Designing a helical minibinder against a Paenibacillus carrier domain

This site poses a problem of mixed chemistry. Its exposed hydrophobic side chains lie among acidic residues and free backbone groups, so a binder must cover the nonpolar surface while leaving the polar groups with suitable partners or access to water. The target is a carrier domain-containing protein from Paenibacillus, possibly one domain of a longer chain, and the binder is a 78-residue miniprotein. All structures and binding effects described here, however plausible, are computed rather than measured.

Target sequence: MSILSTEIEILSKVKEVLVVEEREINLKENLGAIGLDSMKSVQLIVELEELFNISFDDEELMFENFSTIQKITTMVNEKLVSSV

Starting binder sequence: SEEEEELDRELALLDGVFLRRMIKEHFPDAVEEAYEALRLIEEVYADDPELMEEFLSFVVSRPAEEALEILREFVAAQ

Computed backbone of the complex, before any changes:
């Protein structure tokens, strides 16, 4: 289990999916406003599941739940705790 | 309406994830191909989210082998 690296790993994956490696991303800024569209969200969701070896519930698959780094990190950490 | 379009986009997200998961389970070597097909589908149906969701819902409803073939045919037709 990573220490505080889930947020860092999530940020890195989001930058990769959005192809914005050099942009600083605020943890609370809306990712849709900086280019996270629906199919990039599909890519991000599935890649997060692969990266952390987790599975999001169908009810969790909503754009709002993946709209900021902070929300994504909270969700991933909750899934990691539940999967233990 | 904008509300109906947003619902269709939310359903397309769900179906897109299901489709990618299905392809990963049955055809792991085709996962990247499936993702590129999904992006092309979004581009083609950018102004018609109801039709996009209807198409994705249909593809997801098929057996995995048929779903992959439909994606390949869609890409080839563009």
């Amino acid at each position: 289990m990573s220490i505080l690296s889930t947020e860092i790993e999530i940020l890195s994956k989001v930058k990769e999916v959005l192809v914005v490696e050099e942009r600083e991303i605020n943890l609370k800024e809306n990712l849709g406003a900086i280019g996270l569209d629906s199919m990039k969200s599909v890519q991000l969701i599935v890649e997060l599941e692969e990266l952390f070896n987790i599975s999001f519930d169908d009810e969790e698959l909503m754009f709002e739940n993946f709209s900021t780094i902070q929300k994504i990190t909270t969700m991933v950490n909750e899934k990691l705790v539940s999967s233990v | 309406s904008e509300e109906e379009e947003e619902l269709d986009r939310e359903l397309a997200l769900l179906d897109g994830v299901f489709l990618r998961r299905m392809i990963k389970e049955h055809f792991p070597d085709a996962v990247e191909e499936a993702y590129e097909a999904l992006r092309l589908i979004e581009e083609v149906y950018a102004d018609d989210p109801e039709l996009m969701e209807e198409f994705l819902s249909f593809v997801v409803s098929r057996p995995a082998e048929e779903a992959l073939e439909i994606l390949r045919e869609f890409v080839a037709a563009q």

The binder meets the target with its first two helices. Each variant is made from the best design so far and compared with it. Residues belong to the binder unless assigned to the target.

1. The first variant combines Leu13Met and Tyr35Leu. Leu13, in helix 1, rests against target Ser41, Val42, Ile45, Met62 and Phe63, while Tyr35, in helix 2, hydrogen bonds to target Gln43. Predicted affinity following these replacements turns out much higher, and both are carried forward. Met13 gives up target Val42 but reaches Ser38 and Leu61, and Leu35 only grazes the target. Glu6 and Arg9 now meet target Phe63, and Arg9 makes a backbone hydrogen bond with target Ser38. Flexible methionine may seat the helix better, although neither replacement can be credited alone.

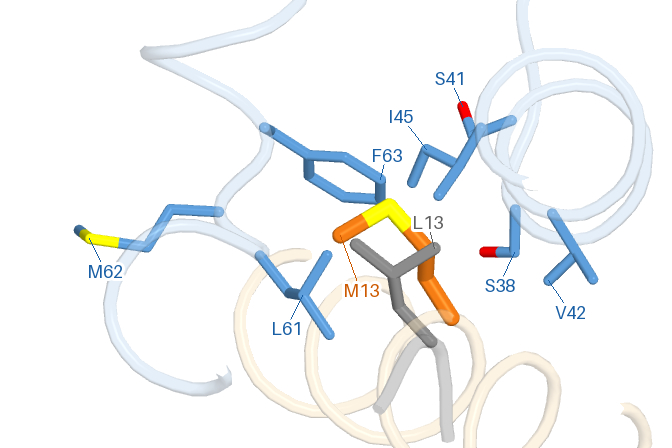
Leu13Met near target Ser38, Ile45, Leu61 and Phe63, with the old side chain gray, the new one orange and target residues blue. Each close-up shows one of several predicted models, with close polar atoms joined by dashes; the text goes by what most predictions agree on, which may be fewer bonds.

2. Gly16Ser and Arg20Tyr both fall in helix 1. Gly16 lies just within reach of target Val42, and Arg20 contacts target Val46 and forms a salt bridge with Glu50. Once these replacements are in the sequence, predicted affinity is much lower. Ser16 meets target Val42, and Tyr20 lies against target Val42, Gln43 and Val46, hydrogen bonding to Glu47. Glu6 and Arg9 lose their contacts, which suggests that the helix has shifted.

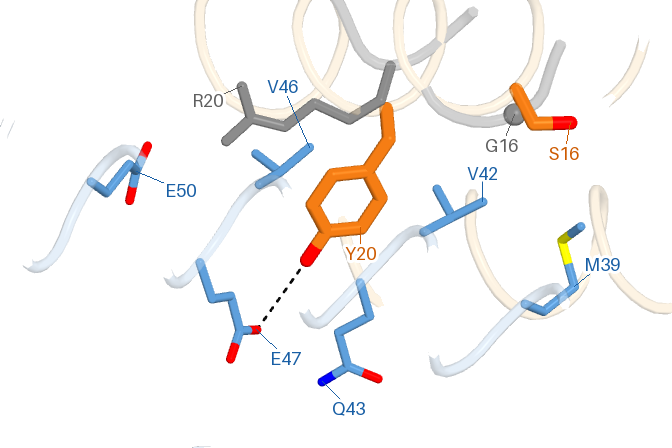
Arg20Tyr and Gly16Ser with target Val42, Gln43, Val46, Glu47 and Glu50.

3. Gly16Ser, facing target Val42, is now paired with Glu36Ala, which removes a helix 2 side chain with no consistent target contact. Judged against the best design so far, the pair confers greatly diminished predicted binding. The binder cannot be placed reliably. Suspicion falls on the serine, since it is common to this variant and the previous one.

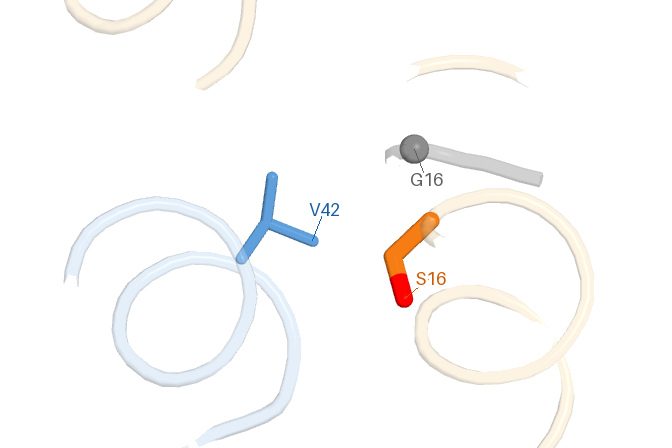
Gly16Ser beside target Val42.

4. Met13His alters the residue spanning the target's hydrophobic patch, and Phe18Tyr alters a helix 1 ring lying against target Asp58. Under these replacements, predicted affinity goes down sharply. No dependable binding geometry emerges. Burying a polar imidazole is probably costly, though the tyrosine may also contribute.

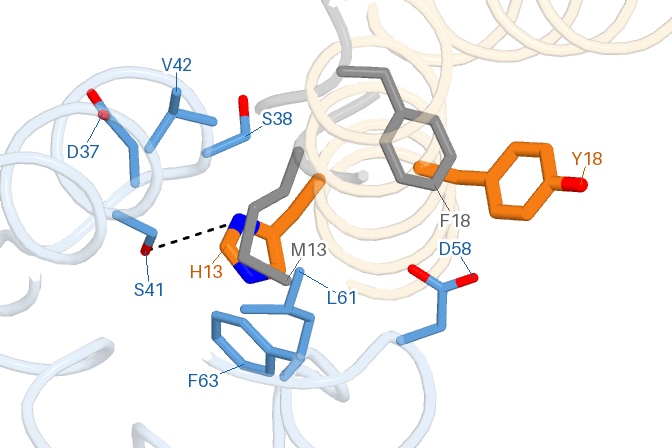
Met13His and Phe18Tyr with target Val42, Asp58, Leu61 and Phe63.

5. Gly16Ser is tested alone, at the point where helix 1 passes target Val42. Computed affinity following this replacement turns out much lower, and the binder's position is uncertain. The serine is therefore sufficient to cause a large loss. Glycine probably allows a close approach that even a small hydroxyl-bearing side chain obstructs.

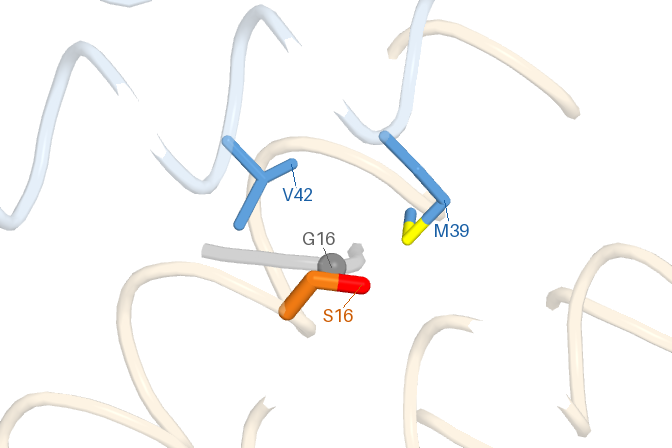
Gly16Ser with target Met39 and Val42.

6. Glu6Trp and Met13Thr change two helix 1 residues that touch target Phe63, the methionine also reaching target Ile45 and Leu61. Once both are in the sequence, affinity is expected to be far lower. The modelled complex is too uncertain to interpret. Short, polar threonine may leave the patch poorly covered, or the bulky tryptophan may fit badly.

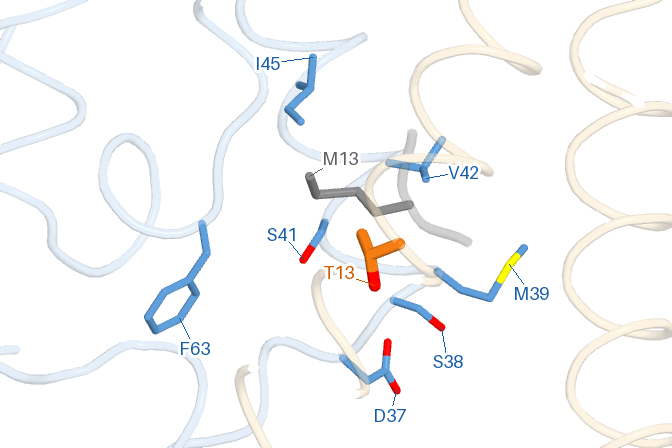
Met13Thr with target Ser38, Val42, Ile45 and Phe63.

7. Lys24Tyr and Glu42Asp affect opposite edges of the site. Lys24, in helix 1, pairs with target Glu50, while Glu42, in helix 2, hydrogen bonds to the backbone of target Ser38 and Met39. Against the best design so far, this variant confers much weaker predicted binding, with no well-defined complex. Tyrosine cannot form the salt bridge, and aspartate may be too short to reach the backbone. Either could account for the loss.

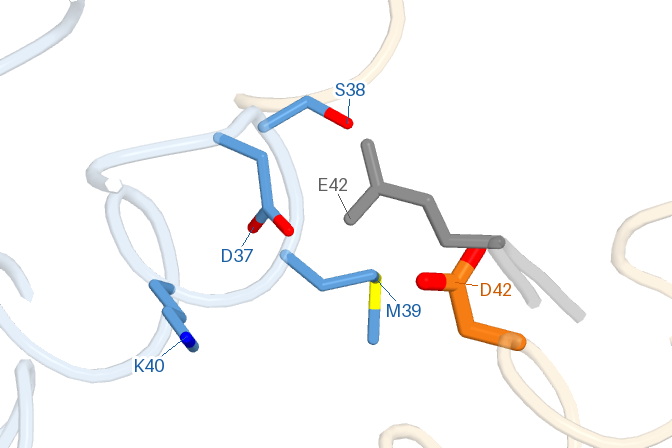
Glu42Asp with target Asp37, Ser38, Met39 and Lys40.

8. Met13Phe substitutes an aromatic ring for the chain that contacts target Ser38, Ser41, Ile45, Leu61, Met62 and Phe63. Under this replacement, modelled affinity falls steeply. Phe13 gains target Val42 but loses Leu61. In addition, Glu6 parts from target Phe63, Glu10 from target Met62, and Val17 from target Ile45. The rigid ring seems to prop its neighbors away, so hydrophobicity alone is apparently not enough here.

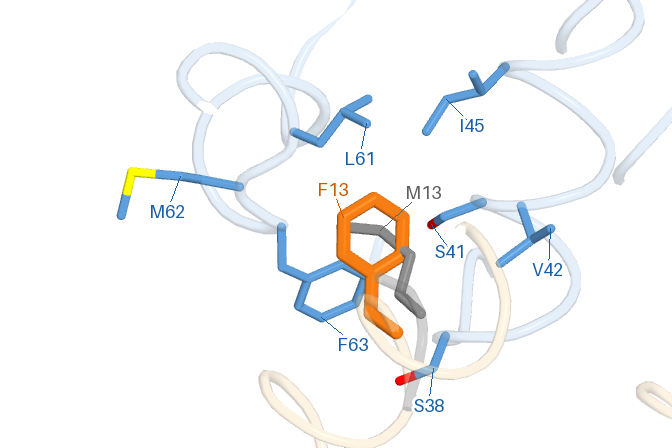
Met13Phe with target Val42, Ile45, Leu61, Met62 and Phe63.

9. Glu10Lys and Glu42Ser remove two carboxylates. Glu10, in helix 1, hydrogen bonds to the backbone of target Phe63, and Glu42 to that of target Ser38 and Met39, close to target Asp37. Predicted affinity following these replacements turns out far lower, and the binding orientation is unresolved. The backbone hydrogen bonds probably matter more than any relief of repulsion from the acidic target.

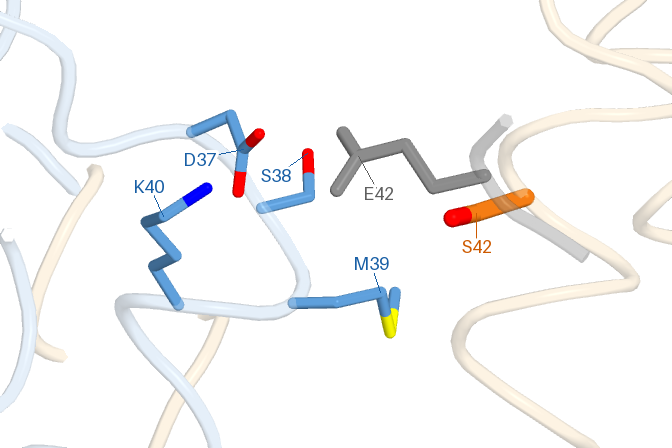
Glu42Ser near target Asp37, Ser38 and Met39, with the variant superimposed on the earlier design's pose.

10. Glu10Gly and Met13Phe change adjacent turns of helix 1, both in contact with target Met62 and Phe63. With these in the sequence, computed affinity is much lower, and no trustworthy arrangement is found. Phe13 is already unfavorable alone. Glycine does not rescue it, and may add harm by removing a hydrogen-bonding side chain and loosening the helix.

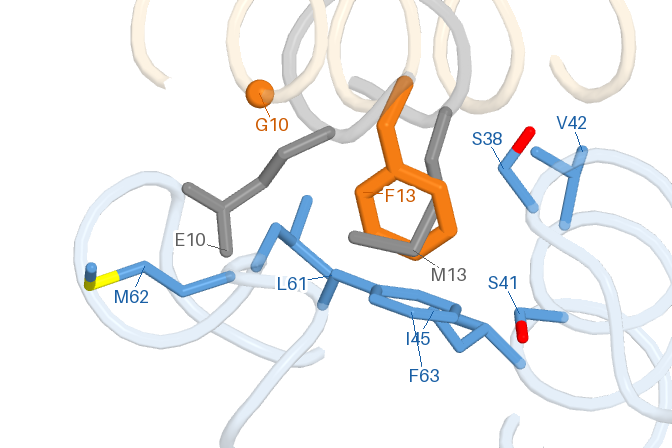
Met13Phe and Glu10Gly with target Ile45, Leu61, Met62 and Phe63.

11. Phe18Asp replaces the ring that rests against target Asp58. Judged against the best design so far, it confers greatly reduced predicted binding. The model no longer settles on a clear complex. Repulsion between the new carboxylate and target Asp58 is a likely cause.

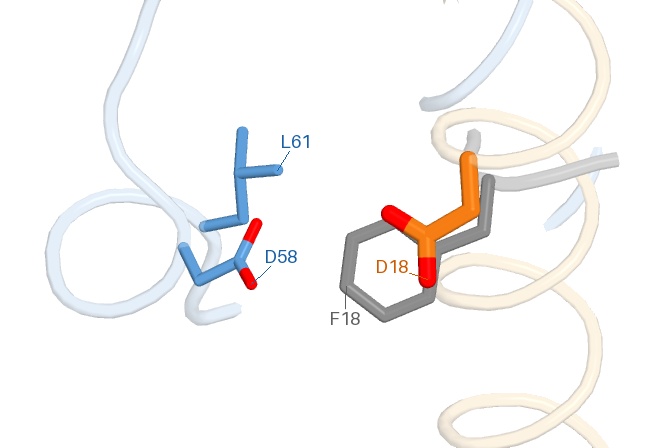
Phe18Asp with target Asp58 and Leu61.

12. Arg9Gln changes a helix 1 residue that lies against target Phe63 and makes a backbone hydrogen bond with target Ser38. Under this replacement, predicted affinity drops markedly. Gln9 keeps both interactions, and only the contact between Glu6 and target Phe63 disappears. The contacts do not explain so large a loss, although arginine's positive charge may help against an acidic target.

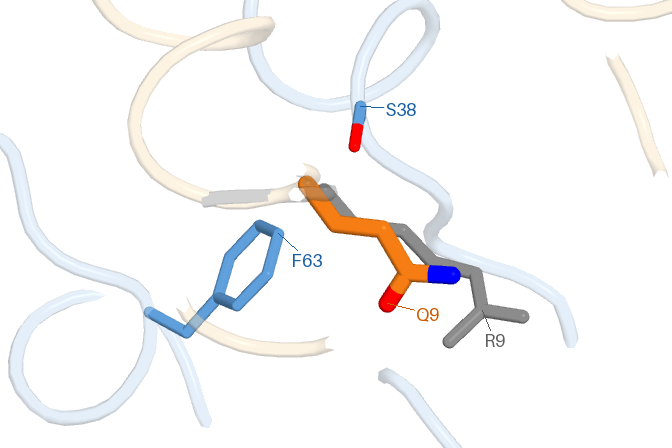
Arg9Gln with target Ser38 and Phe63.

13. Phe18Lys again replaces the ring beside target Asp58. Predicted affinity following this replacement turns out essentially unchanged, and Phe18 is retained. Lys18 only brushes target Asp58, forming no salt bridge, while Leu14 gains contact with that residue. The ring thus appears dispensable, which supports the idea that aspartate's negative charge is what this position tolerates poorly.

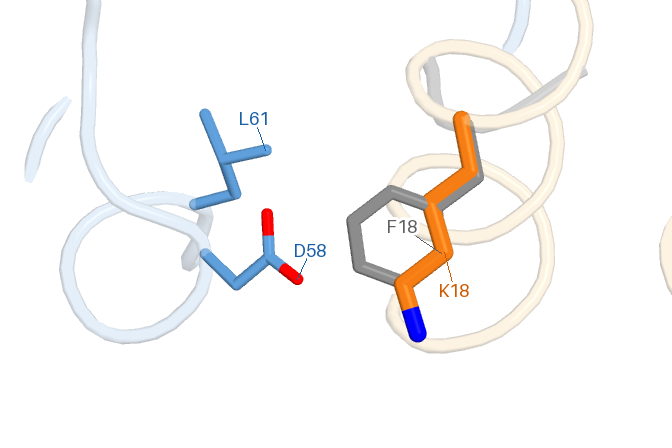
Phe18Lys with target Asp58 and Leu61.

14. Met13Glu and Phe18Trp change the residues facing the hydrophobic patch and target Asp58, respectively. Once both are present, affinity is expected to be much lower. The new contacts cannot be assigned with confidence. Burial of a carboxylate at position 13 is the more obvious penalty, but the tryptophan's effect is not isolated.

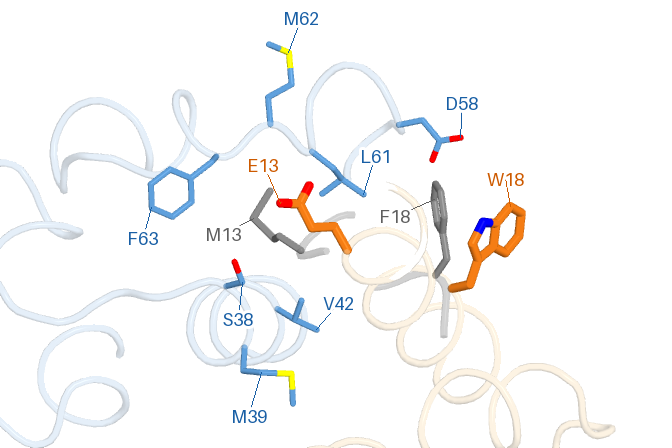
Met13Glu and Phe18Trp with target Val42, Asp58, Leu61 and Phe63.

15. Leu38Val shortens a helix 2 side chain that rests on target Met39. Compared with the best design so far, it confers far weaker predicted binding, and the binder's placement becomes doubtful. Valine may fail to reach the methionine, and its β-branched shape is also less suited to a helix.

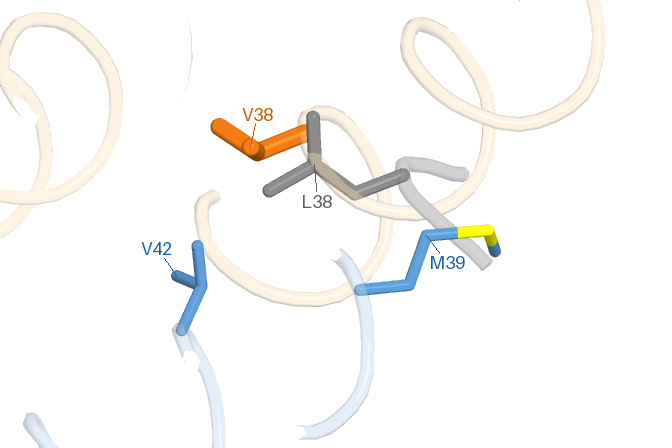
Leu38Val with target Met39 and Val42.

16. Met13Ile and Lys24Gly replace the residue covering the hydrophobic patch and the salt-bridge partner of target Glu50. Under this pair, computed affinity goes down greatly. Ile13 keeps target Ser38, Ser41 and Phe63 but loses Ile45, Leu61 and Met62. Gly24 makes no lasting contact, and Glu6 leaves target Phe63. Shorter hydrophobic reach and the missing salt bridge may both contribute.

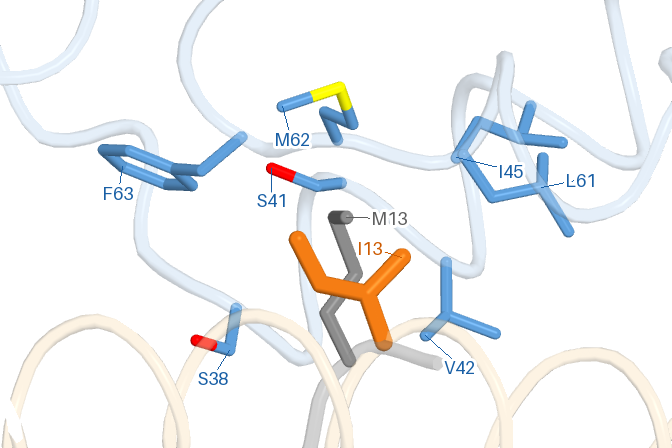
Met13Ile with target Ser38, Ile45, Leu61, Met62 and Phe63.

17. Arg20Tyr is tested alone, replacing the arginine that contacts target Val46 and pairs with Glu50. Predicted affinity following this replacement turns out higher, and it is carried forward. Tyr20 covers target Val46 and hydrogen bonds to Glu50, which still has Lys24 as a charged partner. A ring tipped with a hydroxyl probably suits this boundary between nonpolar and acidic surface. In variant 2, its benefit was apparently masked by Gly16Ser.

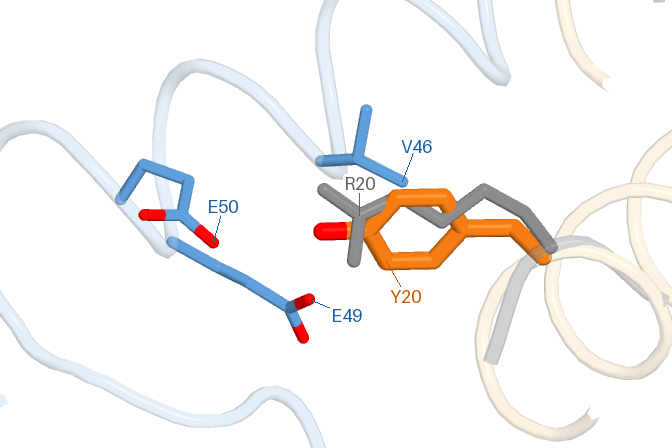
Arg20Tyr with target Val46, Glu49 and Glu50.

The best design overall carries Leu13Met, Arg20Tyr and Tyr35Leu. It has a confidently modelled interface and is predicted to bind far better than the starting design.

Final binder sequence: SEEEEELDRELAMLDGVFLYRMIKEHFPDAVEEALEALRLIEEVYADDPELMEEFLSFVVSRPAEEALEILREFVAAQ

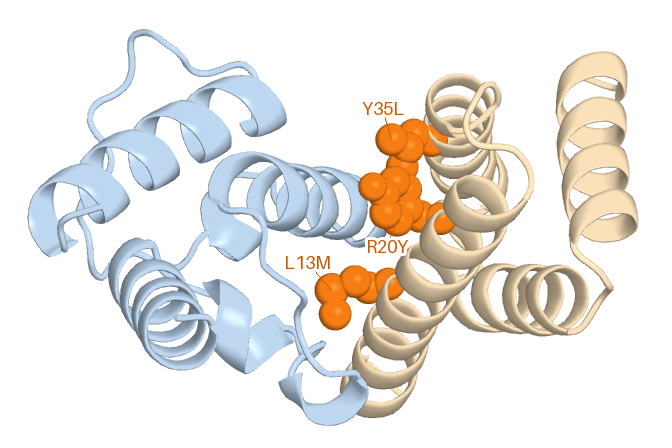
The final complex, with the target pale blue, the binder pale orange and side chains that differ from the start as orange spheres.

The predictions favor a binder that covers this target's hydrophobic surface closely, using flexible methionine at position 13, supported by Leu14 and Val17, and glycine at position 16 opposite target Val42. On helix 2, they favor leucine at position 38 against target Met39. Leu35 also belongs to the best design, though its separate contribution is unknown.

Around this core, the favored design uses Tyr20 to span target Val46 and Glu50, Arg21 to pair with target Glu49 and Asp58, and Lys24 to pair with target Glu50. It keeps Arg9 beside target Phe63, and Glu10 and Glu42 as partners for the target's backbone, although these glutamates and Lys24 are changed only in combination with other replacements.

The predictions argue against serine at position 16, phenylalanine at 13, glutamine at 9, valine at 38, and aspartate at 18, where phenylalanine or lysine is accepted. On the less direct evidence of paired replacements, polar, charged and β-branched side chains at position 13 are also best avoided.